Designing an antibody Fv against Bruchini acyl-coenzyme A thioesterase 13

The target is acyl-coenzyme A thioesterase 13 from Bruchini: MTLTVNHLMNTLKNSHKFDRVMKDIVLKVLKEGKCVAEMKVGEEHTNPIGGLHGGCSATLVDNISSYALLSHGKGAVASVSVDMHMTYIKGAKVGDTLKIEGRTMKVEKMLAFLEDEITNIETGHLLFKGSRTFFLSKL

The starting Fv, numbered sequentially along each chain: VH: QVQLVQSGAEVAKPGTSVKLSCKASGYTSTLDIFQWVKQRPGQGLEWIGTIEMLYGLAGYAQKFQGKATLTADKSSKTVYMHLSSLASEDSAVYYCARYILIGGRIMAYWGQGTSVTVSS VL: DIVMTQSHLSMSTSLGDPVSITCKASQDVDDYLAWYQQKPGQSPRRLIYSADKRAIGVPDRFTGSGAGTDFTFTISSVQAEDLAVYYCQQVIRWRMTFGGGTKLEIK

This is the structural model for those sequences.
Amino acid sequence: MTLTVNHLMNTLKNSHKFDRVMKDIVLKVLKEGKCVAEMKVGEEHTNPIGGLHGGCSATLVDNISSYALLSHGKGAVASVSVDMHMTYIKGAKVGDTLKIEGRTMKVEKMLAFLEDEITNIETGHLLFKGSRTFFLSKL
Amino acid sequence: QVQLVQSGAEVAKPGTSVKLSCKASGYTSTLDIFQWVKQRPGQGLEWIGTIEMLYGLAGYAQKFQGKATLTADKSSKTVYMHLSSLASEDSAVYYCARYILIGGRIMAYWGQGTSVTVSS
Amino acid sequence: DIVMTQSHLSMSTSLGDPVSITCKASQDVDDYLAWYQQKPGQSPRRLIYSADKRAIGVPDRFTGSGAGTDFTFTISSVQAEDLAVYYCQQVIRWRMTFGGGTKLEIK
Repeated sequence: MTLTVNHLMNTLKNSHKFDRVMKDIVLKVLKEGKCVAEMKVGEEHTNPIGGLHGGCSATLVDNISSYALLSHGKGAVASVSVDMHMTYIKGAKVGDTLKIEGRTMKVEKMLAFLEDEITNIETGHLLFKGSRTFFLSKL
Repeated sequence: QVQLVQSGAEVAKPGTSVKLSCKASGYTSTLDIFQWVKQRPGQGLEWIGTIEMLYGLAGYAQKFQGKATLTADKSSKTVYMHLSSLASEDSAVYYCARYILIGGRIMAYWGQGTSVTVSS
Repeated sequence: DIVMTQSHLSMSTSLGDPVSITCKASQDVDDYLAWYQQKPGQSPRRLIYSADKRAIGVPDRFTGSGAGTDFTFTISSVQAEDLAVYYCQQVIRWRMTFGGGTKLEIK
């Protein structure tokens, strides 16, 4: 089965809601419990000092891990977030290109566990790590 | 009250296309998905595909790959199914069904069905 | 595809009697299984979800059981309004599948 991403990308590009912070992402992989996206850091993603806002990186983890779980072939059709943990390792600045990768680590009867990493594509440095637990809802 | 209203009956010629709609009312939720189901006269239920409202992600049964395309419009709470290259075997009733998380429960609502007739 | 098999195409029963309808999956679907009722001329209605949980507003004479590959839907005391076709559906993946349906006739 093939999940289609065109509608998602159009929705994000045209959003006037909080998720517009992700309007410039480019999805590279969305299948089998994995999602890989890229995004160039612009002015709208920064904190008052000019670095990538920690809330923006958390939003990227929040959404990319959700897409990853949705693509899982043995997962639930739908899910509800239980928790999210962020580790902030190194900052990013305007002009940097981020690689955001979310992976479904385990799917059990009632819970799914995901991990995320955000790296700088040009330097290879790890910038942020995320982990998530989802409560699975069944149809 | 949650309602799910489908567009009206369609009569189409072979080789053309049709776009069906399914409009929802009531609550919104972080879990809000729509199934489309085909039922030919005197036959059973056949799953076409599923689309989720929040992200617009859709998946399809292999038989309907290239035949059906699902889209969603969050602002109007409407999902659409486009059926292409219509043939006589596409004559059927098409249902949409909404599965939405409300108060800790997955609630299921079915539309009234839309009849599509492909006439030669 | 996960094939869902309902071994009986139809069943005939008397008012007040119990009836059980079976559904077998070609592979393990855990408890990702729903049961639907479709009365003549009507849209389907979900009766059971998660294999054994009754949907809101569904009378307690309707029950579901099973997990994995073998599932049973039971009406403990059949009523006249239970004339319908009953379907199972597995929902474990983005490729959902219905069983072929079992028609219940009331004498």

All structures and changes in binding here are computed predictions, not measurements.

The first mutant combines VH L57S and VL R93Y, and is predicted to grip the target more loosely than the starting design. VH L57, in CDR-H2, originally nestles among target V5, L8, L30 and L70, while VL R93, in CDR-L3, rests against target G73. The mutant has no reliable pose. Serine may be too small and polar for that hydrophobic patch, though either substitution could be responsible.

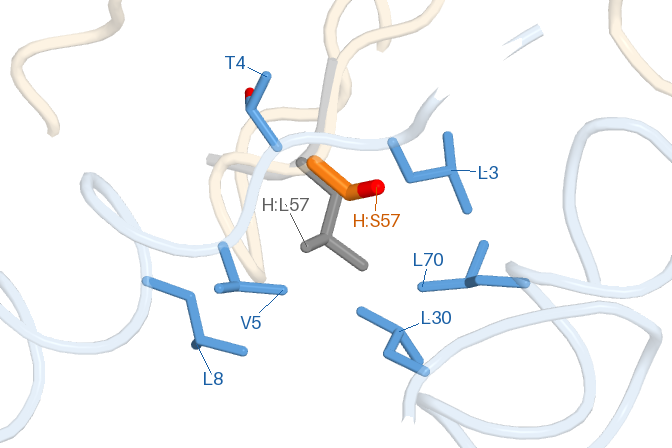
VH L57S overlaid on the starting pose near target V5, L8, L30 and L70, with the old side chain gray, the new one orange and the target blue. Dashes in these pictures mark polar contacts in a single prediction; the text follows the consensus of the predictions, so the two can differ.

Pairing VH I106K with VL V91D likely disfavors complex formation, and strongly. Both original residues touch target L139, and VH I106, in CDR-H3, also meets target S137. No convincing pose emerges, plausibly because charges make poor neighbors for a leucine.

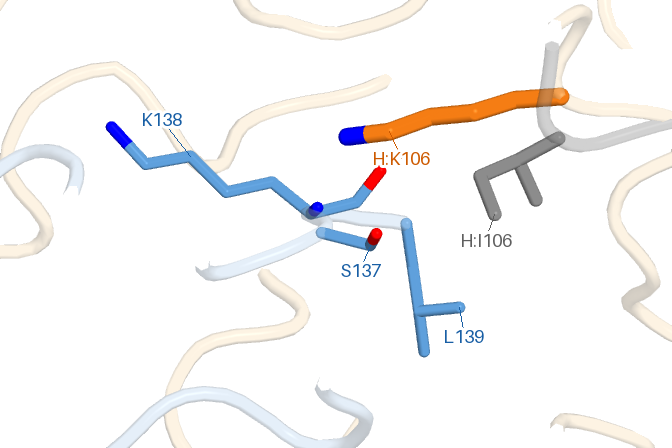
VH I106K overlaid on the starting pose, beside target S137, K138 and L139.

In silico, VL I92D with VL R95S should raise affinity. VL I92 only grazes target G73 and K74, whereas the aspartate forms a salt bridge with that lysine. VL position 95 has no lasting contact before or after. Elsewhere, VH Y55 gains a hydrogen bond to target S66, and VH Y60 meets target T4. Better charge matching may explain the gain, but the substitutions are not tested separately. Both carry forward into the current lead.

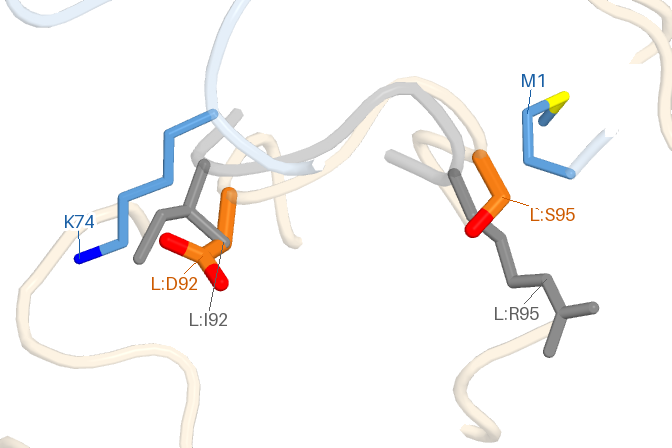
VL I92D and VL R95S, with target M1 and K74.

Once VL R93I is made, the binder is expected to grip more tightly than the current lead. The arginine by now only brushes target G73. Isoleucine lies against target G73, V77 and L139, and adds a backbone hydrogen bond to the glycine. A compact hydrophobic side chain seems to suit this spot, even though VL M96 loses contact with target L139. This mutant becomes the current lead.

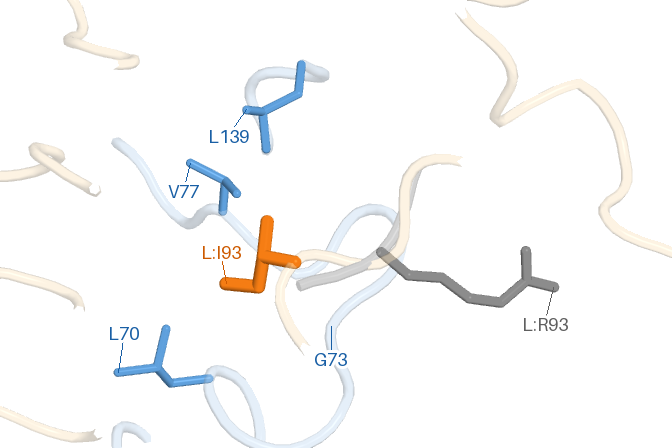
VL R93I among target L70, G73, V77 and L139.

VH L57Q with VL W94F likely disfavors complex formation by a wide margin. VL W94 covers target M1, L3 and L70 and hydrogen-bonds to the backbone of the last. Phenylalanine lacks its ring NH, and glutamine brings a polar amide to the patch VH L57 fills. With no dependable pose, either change could be the cause.

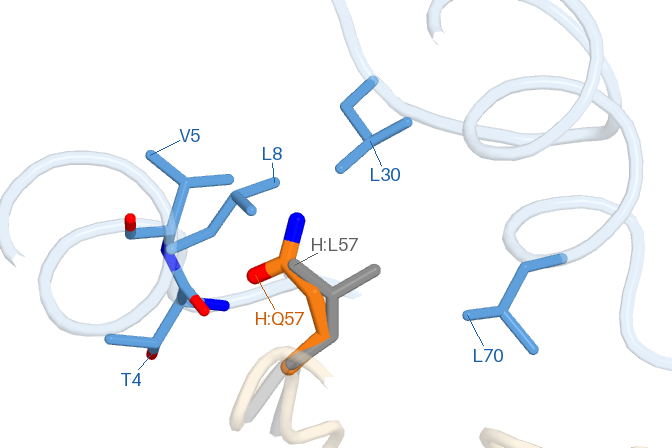
VH L57Q overlaid on the lead's pose, near target V5, L8, L30 and L70.

In silico, VH Y55F with VH L57Y should lower affinity sharply. VH Y55 sits against target Y67 and L70, next to the patch held by VH L57. The mutant yields no trustworthy pose. A tyrosine may be too bulky in the leucine's place, and the hydroxyl removed from VH position 55 may also matter.

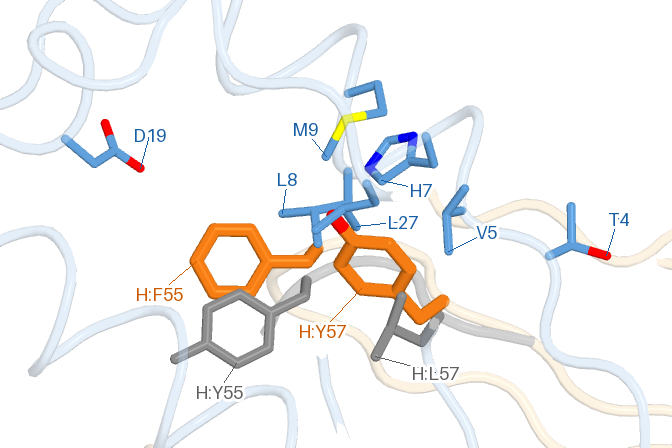
VH Y55F and VH L57Y overlaid on the lead's pose, near target V5, H7, L8 and M9.

With VH L57D and VH I106L, the predicted grip is far looser than the current lead's, and the pose is unresolved. Leucine is a mild change for the residue touching target S137 and L139. The likelier problem is aspartate, whose charge would be costly to bury against target V5, L8, L30 and L70.

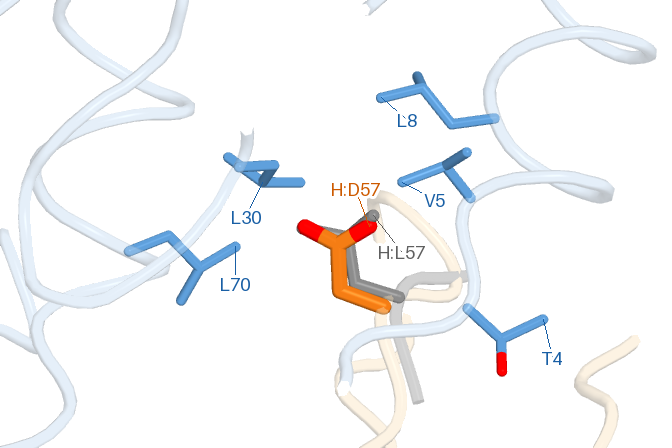
VH L57D overlaid on the lead's pose, near target V5, L8, L30 and L70.

VL Y32T with VL D92A likely leaves complex formation about unchanged. VL Y32, in CDR-L1, spans target K74, G75 and K138, while threonine just skims the glycine. VL D92, here leaning on target G73 and K74 without a salt bridge, becomes an alanine that reaches only the lysine. VH L101 leaves target S79, but a new salt bridge from VL D31 to target K109 may offset the losses. The current lead stays.

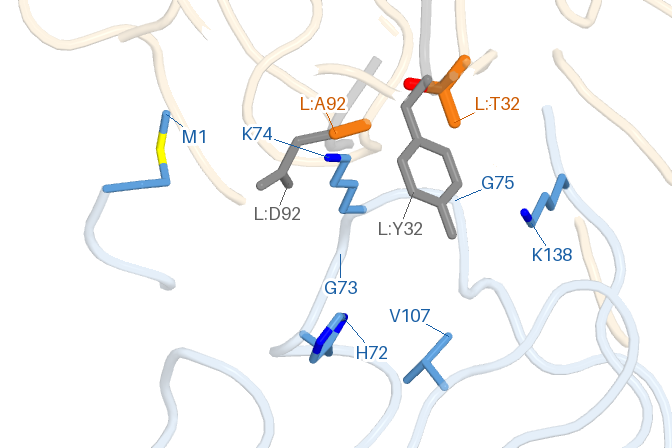
VL Y32T and VL D92A, with target G73, K74, G75 and K138.

In silico, VH M53R should lower affinity greatly. Neither side chain at this CDR-H2 position makes steady contact with the target. VH E52 loses target L70, and several VL contacts shift, with gains as well as losses. The contacts do not explain so large a drop, though arginine may disturb the loop itself.

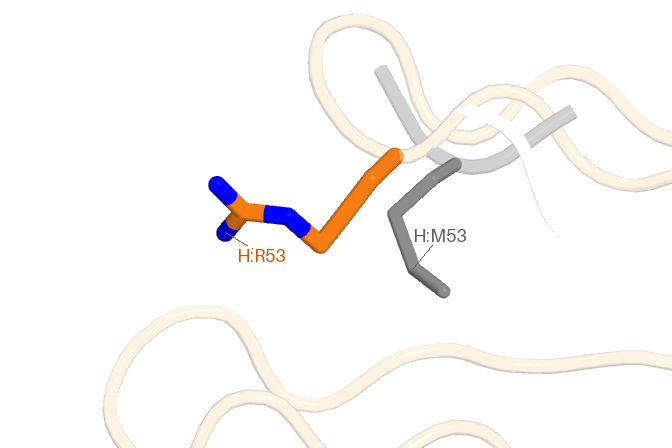
VH M53R, with no target residue close enough to be drawn.

Once VH Y99E is made, the binder is expected to grip about as tightly as the current lead. Glutamate touches target L139 as the tyrosine does, although VH L101 slips off target S79 and VH I106 off target S137. This CDR-H3 position apparently does not need a ring, but the substitution is not kept.

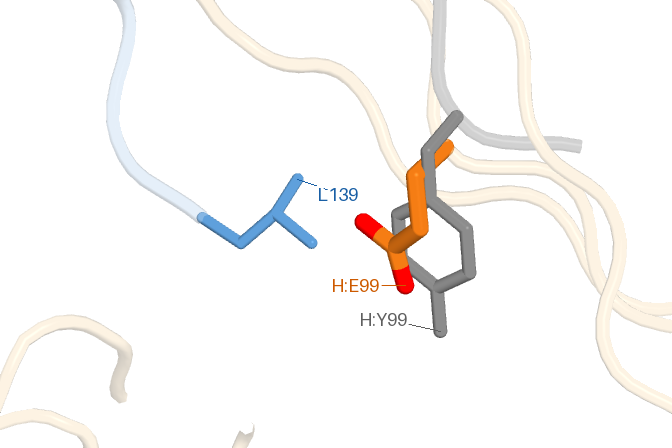
VH Y99E beside target L139.

VH L57S with VL V91L likely disfavors complex formation heavily, and no clear pose results. Serine again removes most of the side chain that fills the patch around target L8. The larger leucine in VL might also crowd target L139, which the valine already reaches.

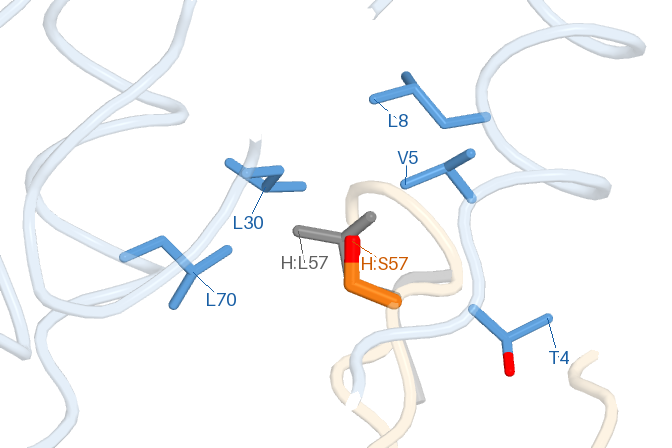
VH L57S overlaid on the lead's pose, near target V5, L8, L30 and L70.

In silico, VL S50D with VL V91S should lower affinity. In CDR-L2, aspartate lies against target K138, which the serine hardly reaches, but forms no salt bridge. VL S91 still touches target L139, with less nonpolar surface than valine. That may outweigh a new contact between VH W47 and target M1 and the restored salt bridge from VL D92 to target K74.

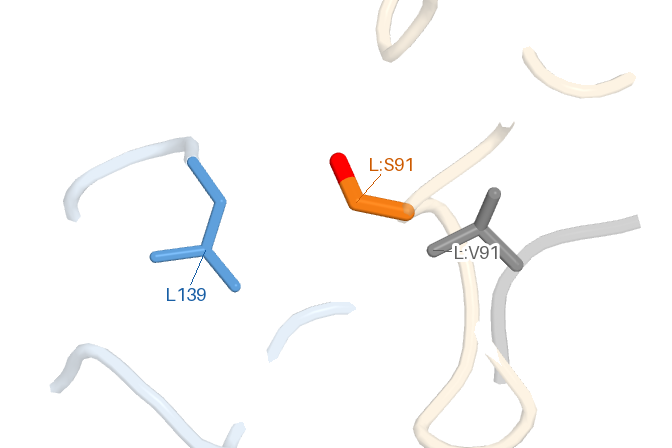
VL V91S beside target L139.

Once VH A58N is made, the modelled grip is much looser than the current lead's. VH A58 forms a backbone-to-backbone hydrogen bond with target T4, and the mutant has no credible pose. Asparagine could make the same bond in principle, so its larger side chain may be obstructing the close approach.

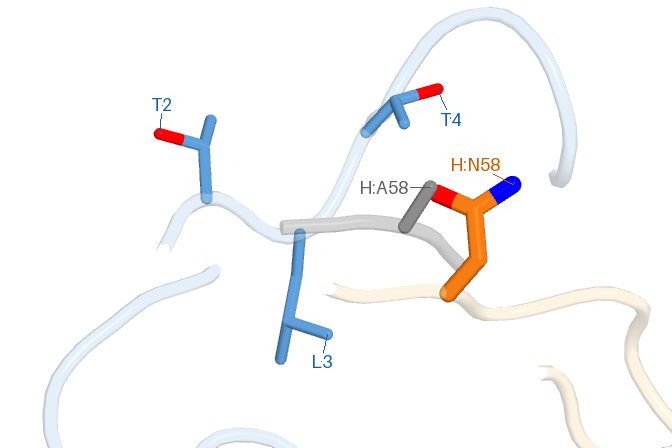
VH A58N near target T2, L3 and T4.

VL I93P likely disfavors complex formation. Proline keeps contact with target G73 and L139, but loses target V77 and the backbone hydrogen bond to the glycine. This fits a residue with shorter reach and no backbone NH.

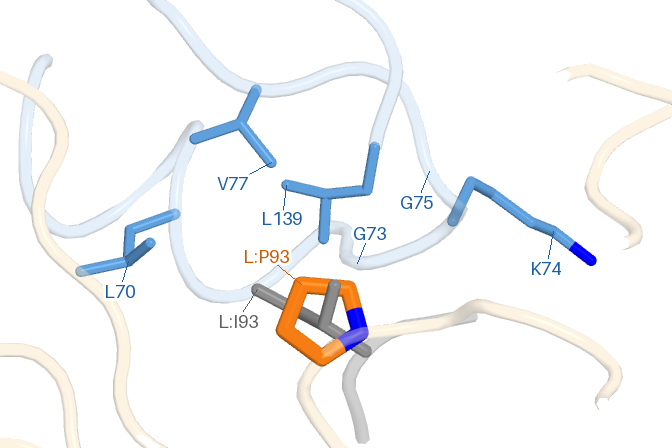
VL I93P among target G73, V77 and L139.

In silico, VH L31F with VH L57I should lower affinity. In CDR-H1, phenylalanine extends the leucine's contact with target V77 to target A78 and L139, while VL I93 loses target L139. VH I57 keeps target L8 but trades target V5, L30 and L70 for L3 and Y67. Leucine's shape may matter as well as its hydrophobicity, or the new ring may be displacing a useful contact.

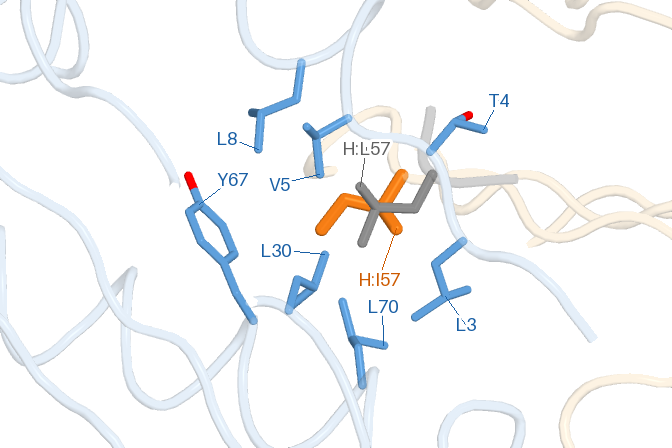
VH L57I among target L3, V5, L8, L30, Y67 and L70.

With VH L57D and VL Y32I, the binder is predicted to hold far more loosely than the current lead, with no well-defined pose. Isoleucine replaces the ring lying across target K74, G75 and K138. Since an earlier mutant tolerates losing that ring, the charge in the hydrophobic patch is the stronger suspect.

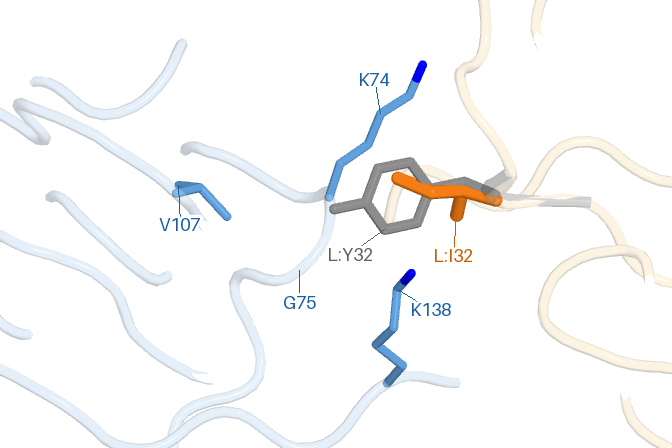
VL Y32I overlaid on the lead's pose, near target K74, G75 and K138.

VH L31V with VH E52D likely favors complex formation. Each side chain shortens by one carbon and keeps its partner, target V77 for the valine and target L70 for the aspartate, while VL D92 loses target G73. The contacts do not explain the gain, though shorter side chains may fit more comfortably. Both substitutions are kept.

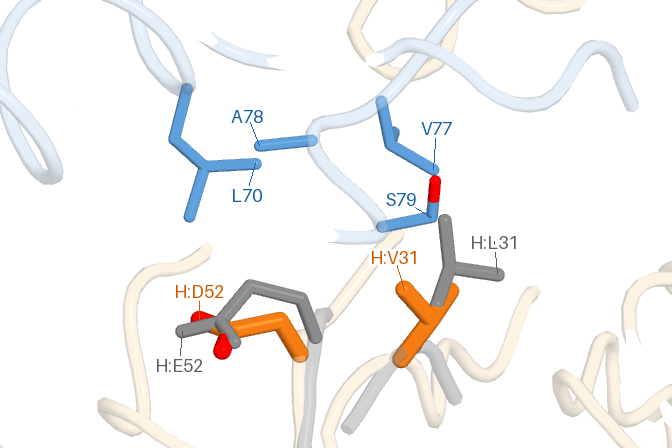
VH L31V and VH E52D, with target L70, V77, A78 and S79.

That mutant is the best design overall, carrying VH L31V and E52D with VL I92D, R93I and R95S. It is predicted to bind far better than the start, with a confidently modelled interface.

Its sequence is: VH: QVQLVQSGAEVAKPGTSVKLSCKASGYTSTVDIFQWVKQRPGQGLEWIGTIDMLYGLAGYAQKFQGKATLTADKSSKTVYMHLSSLASEDSAVYYCARYILIGGRIMAYWGQGTSVTVSS VL: DIVMTQSHLSMSTSLGDPVSITCKASQDVDDYLAWYQQKPGQSPRRLIYSADKRAIGVPDRFTGSGAGTDFTFTISSVQAEDLAVYYCQQVDIWSMTFGGGTKLEIK

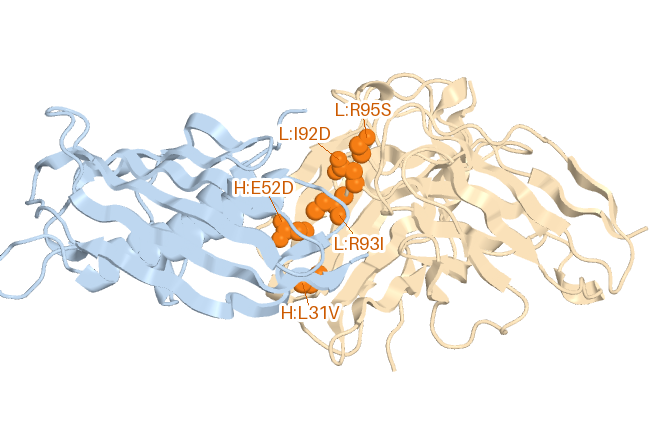
The whole final complex, with the target pale blue, the binder pale orange and the side chains that differ from the start as orange spheres.

For this target, the predictions favor nonpolar coverage of two areas. The first, around target V5, L8, L30 and L70, takes leucine at VH 57, supported by VH Y55 and VL W94, with a small alanine at VH 58 beside the backbone of target T4. Every mutant replacing VH L57 fares worse, although each also carries a second substitution. The other area, around target V77 and L139, favors isoleucine at VL 93, with VL V91, VH V31 and VH I106 alongside.

At the edges, the predictions are compatible with aspartates at VL 31 and 92, facing target K138 and K74, and at VH 52. VL 32, VL 92 and VH 99 appear fairly forgiving. The predictions argue against polar, charged or bulky residues at VH 57, asparagine at VH 58, proline at VL 93, arginine at VH 53 and, less certainly, polar replacements for VL V91.